The target is a Plectin/eS10 N-terminal domain-containing protein from Pleistophoridae.

Target sequence: MKLTREEMLTIKKYFFREGVCLVEEKSGQIHSELEINDKEVMKFMISLVSKGFARKQFVWRHAYFFITDDGIDALKKDLALDENEMPTTHLESNLNVGYAVEHEEKLV

Starting binder sequence: DEEEEDEEEIRRLIRQIMRLAREIKRILRRRRRRGEDDERDRWIRYKLRAILKQLKRIKRRRDEDKEEIKEQLKELLKLAEELKEELEESQ

This is the structural model for those sequences.
């Protein structure tokens, strides 16, 4: 299976926006947020690590990928983004823990 | 009942992780307003976001093996504790 150009663009936009990408190890399933095959997402994110655009951390059956400063610069250029655009994790509002807890409890 | 005890422990672990996340967010917010935000704060934000994303995934899969869920939550709790300690050392 091979990523399409559109799928690669989707992953790049997602990773730039979120600053993080979680991929379940050894999963043949569809990534819950990207809706792209987990194996292909994993391969793509590993290539970003090789280029220095991401850092990888392993936590219980998941690979956590975190965007680097080099990755921010590279993806801005690749996606032709405005210099004022930054990952949402640089904004305090994305860390609204109280809202996330309340919202998740209602969905359970 | 063992299932009720498992569910209660899972809820307790989630509450502990969320409490730590709120404390970390509060510290990060205060530091940003004071102009003290740095590269380490950025990495802590990324890791905290990853913890919250993983909690969402665990909540959706609560009908899986309860022992595996508890182990995942204990690992997340440990990570959250490490983030708080790292942040307090920078103060």
């Amino acid at each position: 299976m091979k990523l399409t150009r559109e799928e690669m663009l989707t992953i790049k936009k997602y990773f730039f926006r979120e600053g993080v990408c979680l991929v379940e190890e050894k999963s043949g399933q569809i990534h819950s947020e990207l809706e792209i095959n987990d194996k292909e997402v994993m391969k793509f994110m590993i290539s970003l690590v090789s280029k220095g655009f991401a850092r990888k951390q392993f936590v219980w059956r998941h690979a956590y990928f975190f965007i680097t400063d080099d990755g921010i610069d590279a993806l801005k250029k690749d996606l032709a983004l405005d210099e004022n655009e930054m990952p949402t994790t640089h904004l305090e509002s994305n860390l609204n823990v109280g809202y996330a807890v309340e919202h998740e409890e209602k969905l359970v | 009942d063992e299932e009720e005890e498992d569910e209660e422990e899972i809820r307790r672990l989630i509450r502990q992780i969320m409490r730590l996340a709120r404390e970390i967010k509060r510290i990060l917010r205060r530091r940003r307003r004071r102009g003290e935000d740095d590269e380490r704060d950025r990495w802590i934000r990324y890791k905290l976001r990853a913890i919250l994303k993983q909690l969402k995934r665990i909540k959706r899969r609560r009908d899986e093996d309860k022992e595996e869920i508890k182990e995942q939550l204990k690992e997340l709790l440990k990570l959250a504790e490490e983030l708080k300690e790292e942040l307090e050392e920078s103060q």

Every structure and every effect on binding described here was computed from a model of the complex, and none was measured.

## Round 1: Lys25 and Gln54

Binder lysine 25 was changed to histidine, and glutamine 54 to isoleucine. Lys25, in helix 1, had rested against target Asn96 and Val97, while Gln54, in helix 2, had hydrogen-bonded to target His62. With both mutations made, predicted binding went down. The variant could not be placed reliably on the target. Losing the hydrogen bond may have hurt, but either mutation could have been responsible.

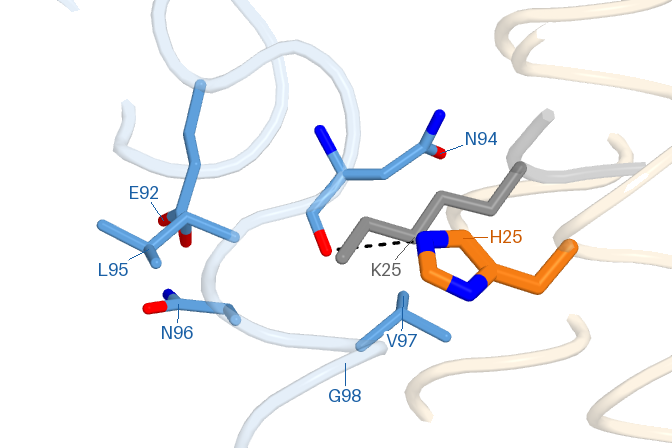
Lysine 25 to histidine, with the old side chain gray, the new one orange, and target residues including Asn96 and Val97 blue. Each close-up shows one of several predicted models, with close polar atoms joined by dashes; the text counts only contacts that most of the models share.

## Round 2: Tyr46

Binder tyrosine 46, in helix 2, was changed to aspartate. Its ring had packed against target Gly19, Val20, Phe66, Ile67 and Thr89. When this mutation entered the working design, still the starting sequence, modelled binding declined sharply. No dependable arrangement emerged, probably because a short, charged side chain was poorly suited to this largely nonpolar patch.

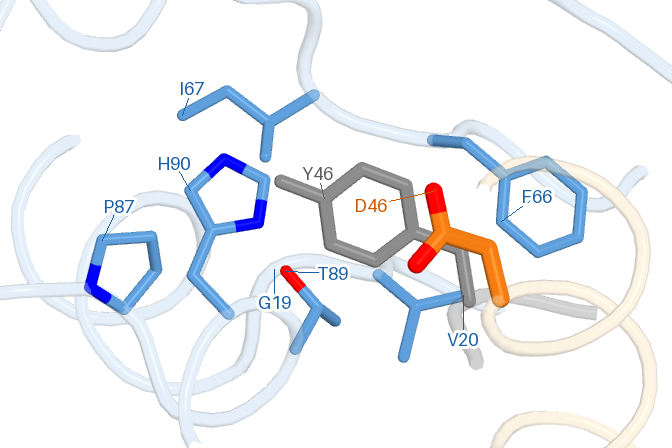
Tyrosine 46 to aspartate, beside target Val20, Phe66 and Thr89.

## Round 3: Lys25 and Leu28

In binder helix 1, lysine 25 went to arginine and leucine 28 to phenylalanine. Lys25 had touched target Asn96 and Val97, whereas Leu28 had no consistent partner. Following these mutations, the binder was predicted to bind about as strongly as before, and neither was kept. Arg25 only grazed target Glu92, and Phe28 found no lasting contact. Hydrogen bonds gained elsewhere, to target Thr89 and His90, brought no evident benefit.

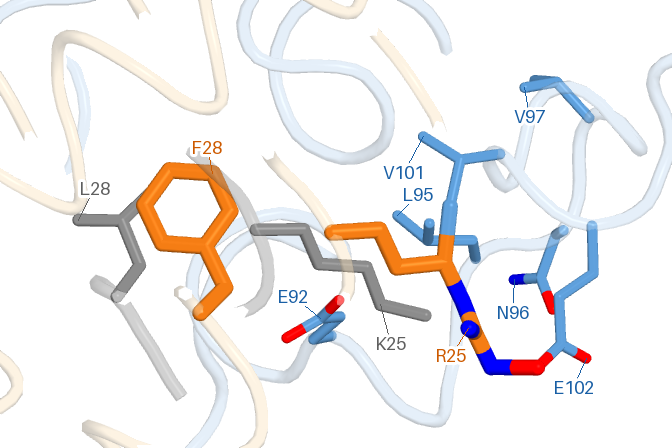
Lysine 25 to arginine and leucine 28 to phenylalanine, with target Glu92, Asn96 and Val97.

## Round 4: Tyr46 and Lys53

Binder tyrosine 46 was changed to histidine, and lysine 53 to arginine. Tyr46 had covered the patch around target Val20 and Phe66. Lys53 had lain against target Val20 and Leu22, hydrogen-bonded to Tyr14, and formed salt bridges with Glu18 and Glu33. This variant was expected to bind far less tightly than the working design. Its position was uncertain. A more polar ring and a bulkier charged group could each have disturbed the fit.

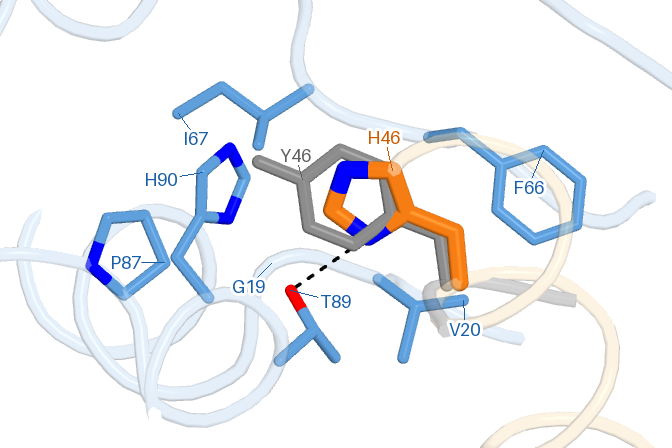
Tyrosine 46 to histidine, near target Gly19, Val20 and Phe66.

## Round 5: Tyr46

Binder tyrosine 46 went to phenylalanine, removing only the hydroxyl from the ring that met target Val20, Phe66 and Thr89. Adding this mutation made predicted binding weaker. The hydroxyl may have helped accommodate the ring, but the modelled complex was too uncertain to show how.

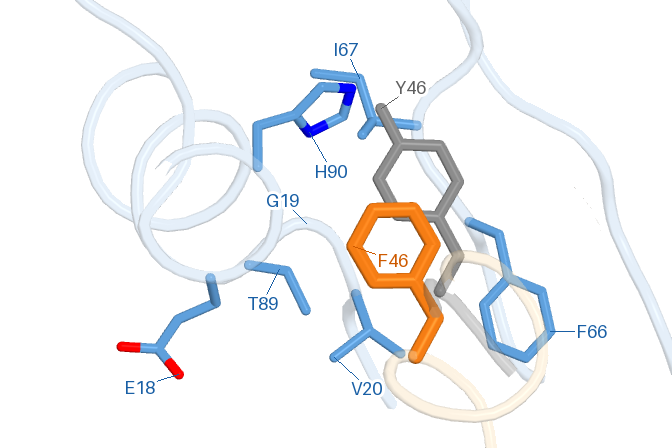
Tyrosine 46 to phenylalanine, with target Val20, Phe66, Thr89 and His90.

## Round 6: Tyr46 and Lys56

Binder tyrosine 46 was changed to isoleucine, and lysine 56 to arginine. Tyr46 had occupied the target's Val20 and Phe66 patch, while Lys56, further along helix 2, had made no regular contact. With these mutations made, computed binding went down. There was no trustworthy pose to inspect. Isoleucine branches close to the backbone and may have fitted awkwardly, though its effect was not separated from that of Arg56.

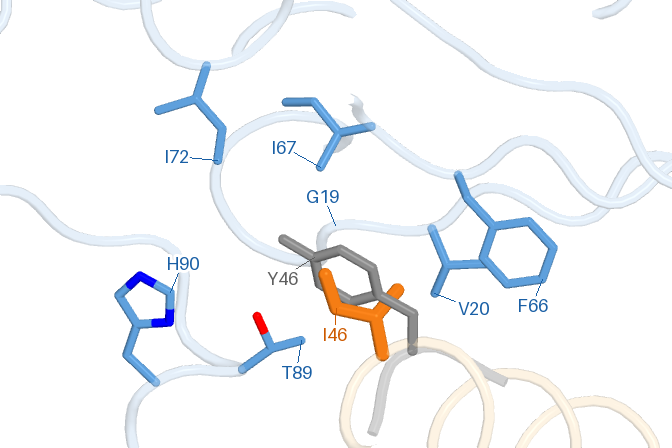
Tyrosine 46 to isoleucine, beside target Val20, Phe66 and Ile67.

## Round 7: Arg22

Binder arginine 22, a helix 1 residue with no persistent target contact, was changed to serine. When this was introduced, predicted binding held about steady, and the working design stayed unchanged. Ser22 also lacked a partner, suggesting that the position mattered little, although contacts appeared elsewhere with target Trp60, His90 and Glu92.

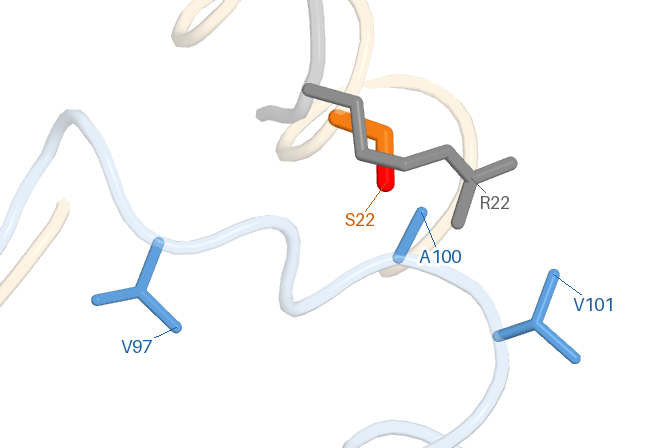
Arginine 22 to serine, with target Val97, Ala100 and Val101.

## Round 8: Leu28

Binder leucine 28, which had not consistently reached the target, went to isoleucine. Following this mutation, modelled binding was about as strong as before, and Leu28 was retained. Ile28 made no stable contact either, so the swap probably left the interface undisturbed.

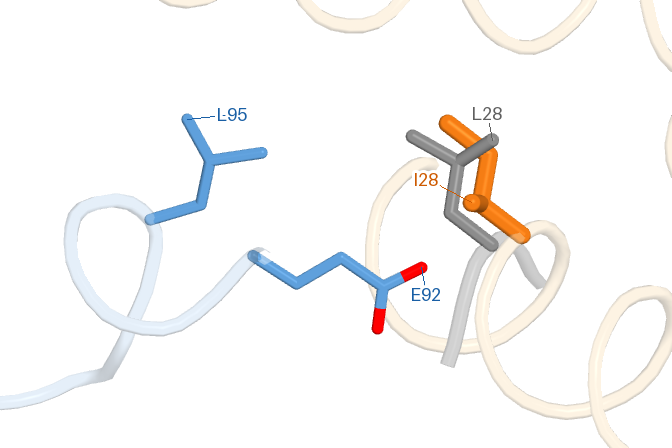
Leucine 28 to isoleucine, with target Glu92 and Leu95.

## Round 9: Tyr46

Binder tyrosine 46 was changed to leucine, replacing the ring that lay against target Gly19, Val20, Phe66, Ile67 and Thr89. The resulting binder was predicted to bind far more tightly, and it became the working design. Leu46 kept all those partners except Ile67, and binder Arg32 came to rest against target Glu92.

The contacts alone did not explain so large a gain. Leucine is nonpolar and favors helices, and its shape may have seated helix 2 more comfortably. Hydrophobicity alone seemed insufficient, since phenylalanine and the isoleucine-containing variant had both fared worse than tyrosine.

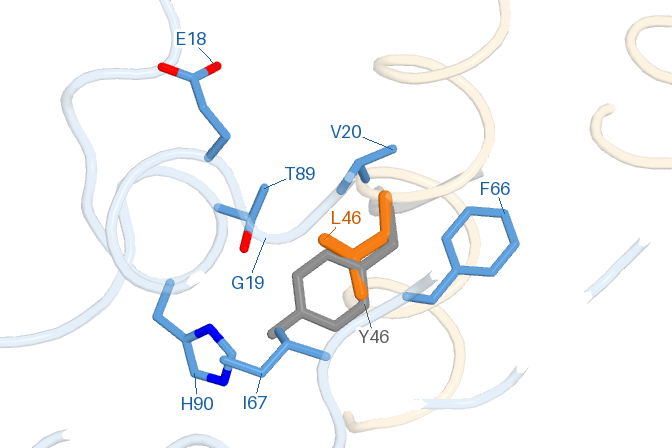
Tyrosine 46 to leucine, among target Gly19, Val20, Phe66 and Thr89.

## Round 10: Lys53

Binder lysine 53 was changed to arginine, this time alone. The lysine had touched target Leu22, hydrogen-bonded to Tyr14, and paired with both Glu18 and Glu33. Adding this mutation weakened predicted binding. Arg53 kept the Glu18 salt bridge and the Leu22 contact, but lost the bond to Tyr14 and merely leaned on Glu33. Binder Arg57 picked up interactions with target Ser32 and Glu33, apparently without compensating. Lysine's compact ammonium group probably fitted among these partners better than a broad guanidinium.

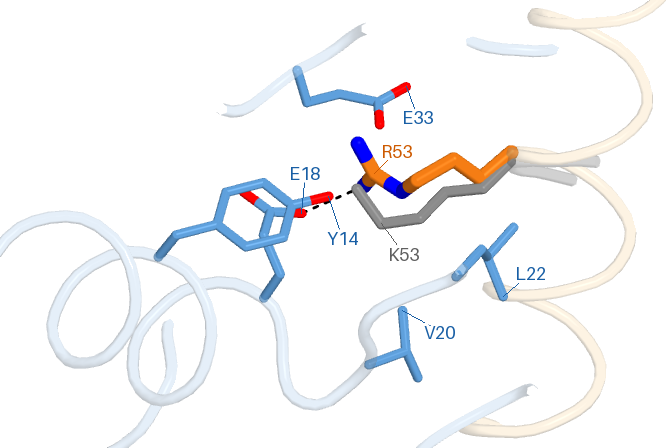
Lysine 53 to arginine, with target Tyr14, Glu18 and Glu33.

## Round 11: Ala50

Binder alanine 50, in helix 2, went to phenylalanine. Its methyl group had sat against target Tyr64 and Phe66. With this mutation made, computed binding went down steeply. The binder had no well-defined placement, plausibly because the large ring left helix 2 no room to approach the target's aromatic residues.

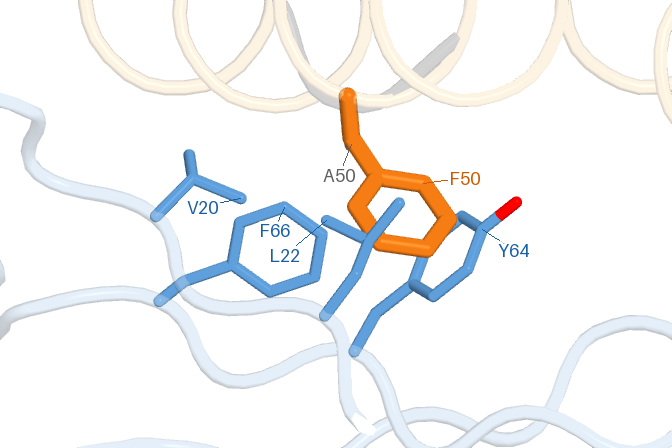
Alanine 50 to phenylalanine, laid onto the earlier design's pose beside target Tyr64 and Phe66.

## Round 12: Arg42 and Lys59

At opposite ends of binder helix 2, arginine 42 went to asparagine and lysine 59 to histidine. Arg42 had formed a salt bridge with target Asp69 and touched His90, while Lys59 had met target Leu107. When the pair was introduced, modelled binding declined. The His90 and Leu107 contacts survived, but the salt bridge disappeared, as did packing between binder Arg32 and target Glu92. The lost charge pair was a plausible cause, though neither mutation was tested alone.

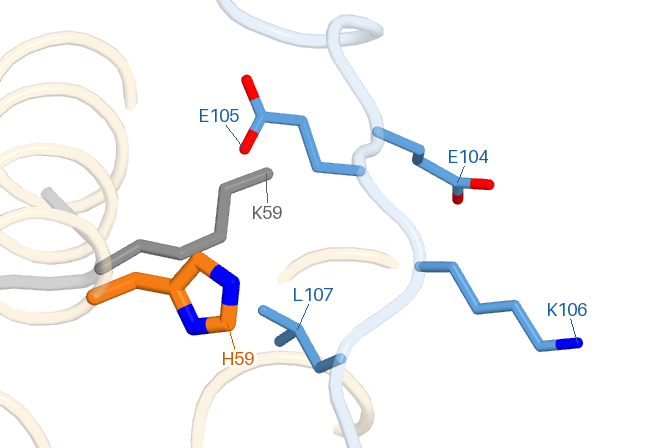
Lysine 59 to histidine, near target Glu104, Glu105 and Leu107.

## Round 13: Lys25 and Gln54

Binder lysine 25 was changed to asparagine, and glutamine 54 to histidine. In the working design, Lys25 had only brushed target Val101, while Gln54 had touched target Leu22 and hydrogen-bonded to His62. Following these mutations, the binder was predicted to bind more strongly, and both were carried forward with Leu46.

Asn25 settled against target Val97. His54 packed among target Leu22, His62 and Tyr64 and hydrogen-bonded to Tyr64. A ring able both to pack and to hydrogen-bond may have suited this aromatic corner, but the gain could only be assigned to the pair.

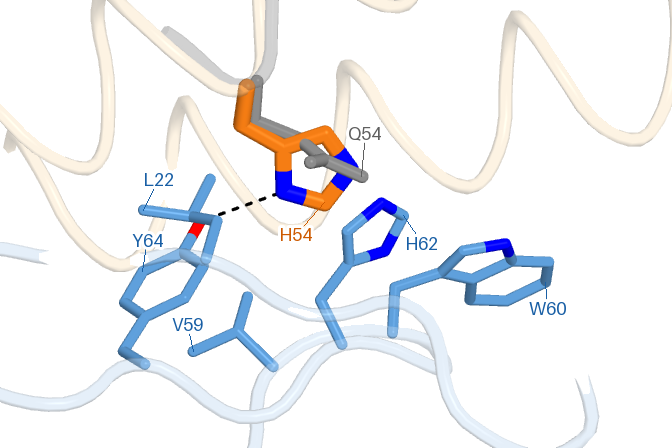
Glutamine 54 to histidine, among target Leu22, His62 and Tyr64.

## Round 14: Arg60 and Leu79

Binder arginine 60 went to histidine, and leucine 79 to alanine. Arg60, in helix 2, had skimmed target Ser32, and Leu79, in helix 3, had lightly touched target Gln57, Val59 and Tyr64. This variant was expected to bind less tightly than the working design. Neither replacement held a target contact, and binder Lys53 lost its packing against target Val20. Those light contacts may have mattered, or Leu79 may have supported the binder's own fold.

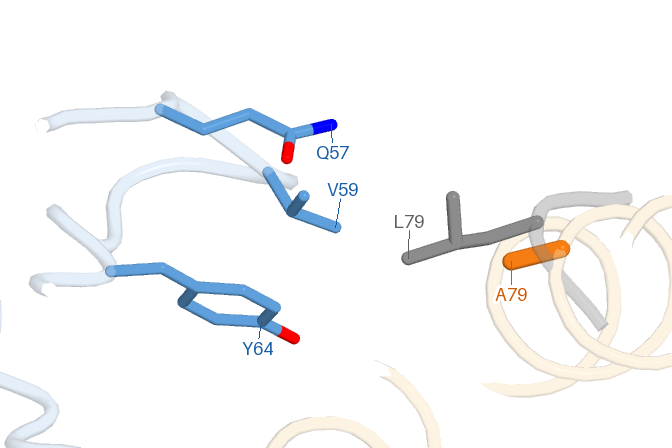
Leucine 79 to alanine, with target Gln57, Val59 and Tyr64.

## Round 15: Leu48

Binder leucine 48, in helix 2, was changed to lysine. It had made only glancing contact with target Leu95 and Val97. Adding this mutation made little difference to predicted binding, and it was not kept. Lys48 formed a salt bridge with target Glu104, but the binder shifted and lost hydrogen bonds to the backbone of target Thr89 and His90. The gains and losses may have cancelled.

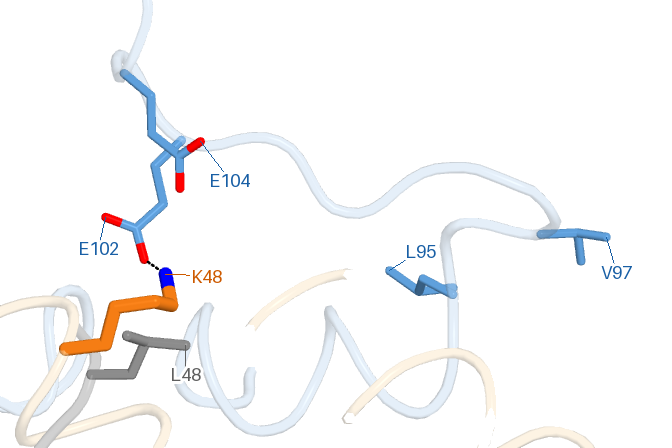
Leucine 48 to lysine, with target Leu95, Val97 and Glu104.

## Round 16: Leu52 and Gln72

Binder leucine 52 went to glutamine, and glutamine 72 to serine. Leu52, in helix 2, had lain against target Val97, and Gln72, in helix 3, against target Trp60. When both were introduced, computed binding held roughly steady, and neither was adopted. Gln52 touched target Leu95 and hydrogen-bonded to the Asn94 backbone, while Ser72 still reached Trp60. The variant seemed to have traded contacts of similar value.

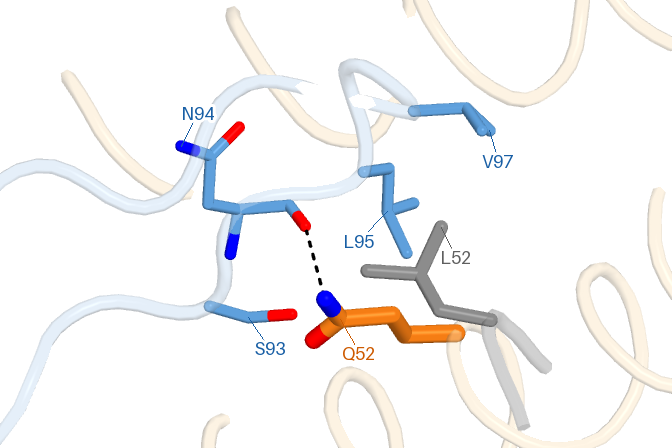
Leucine 52 to glutamine, near target Asn94, Leu95 and Val97.

## What the predictions favored

The best design carried lysine 25 to asparagine, tyrosine 46 to leucine and glutamine 54 to histidine. It was predicted to bind far better than the starting binder, with a confidently modelled interface.

Final binder sequence: DEEEEDEEEIRRLIRQIMRLAREINRILRRRRRRGEDDERDRWIRLKLRAILKHLKRIKRRRDEDKEEIKEQLKELLKLAEELKEELEESQ

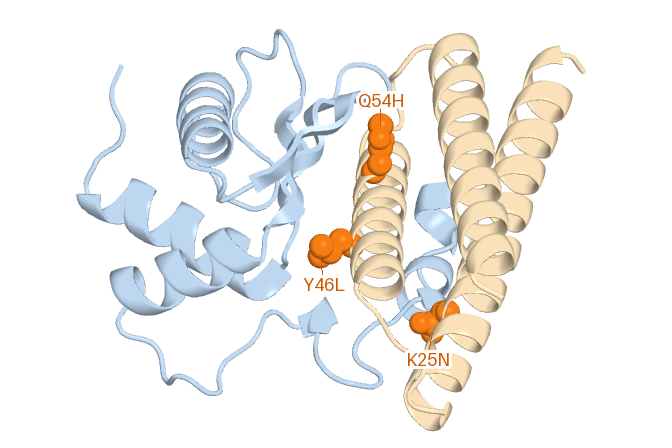
The whole final complex, with the target pale blue, the binder pale orange, and side chains that differ from the start as orange spheres.

The predictions favored an interface carried by binder helix 2, with leucine at 46 against target Val20 and Phe66, and a small residue at 50 against target Tyr64 and Phe66. At 53 they preferred lysine, reaching target Tyr14, Glu18 and Glu33. Histidine at 54, beside target His62 and Tyr64, was favored together with asparagine at 25.

Around this center, binder Arg42, Arg49 and Arg61 paired with target Asp69, Glu18 and Glu24, respectively, suggesting a preference for positive charge, though none was tested alone. Helix 1 covered target Val97 and helix 3 met target Trp60, and both tolerated some substitution.

The predictions argued against aspartate or an aromatic ring at binder position 46, bulk at 50 and arginine at 53. Less certainly, because the mutations came in pairs, they also argued against removing the charge at 42 or trimming Leu79. At the center of this interface, they favored a closely matched side-chain shape as well as suitable charge or hydrophobicity.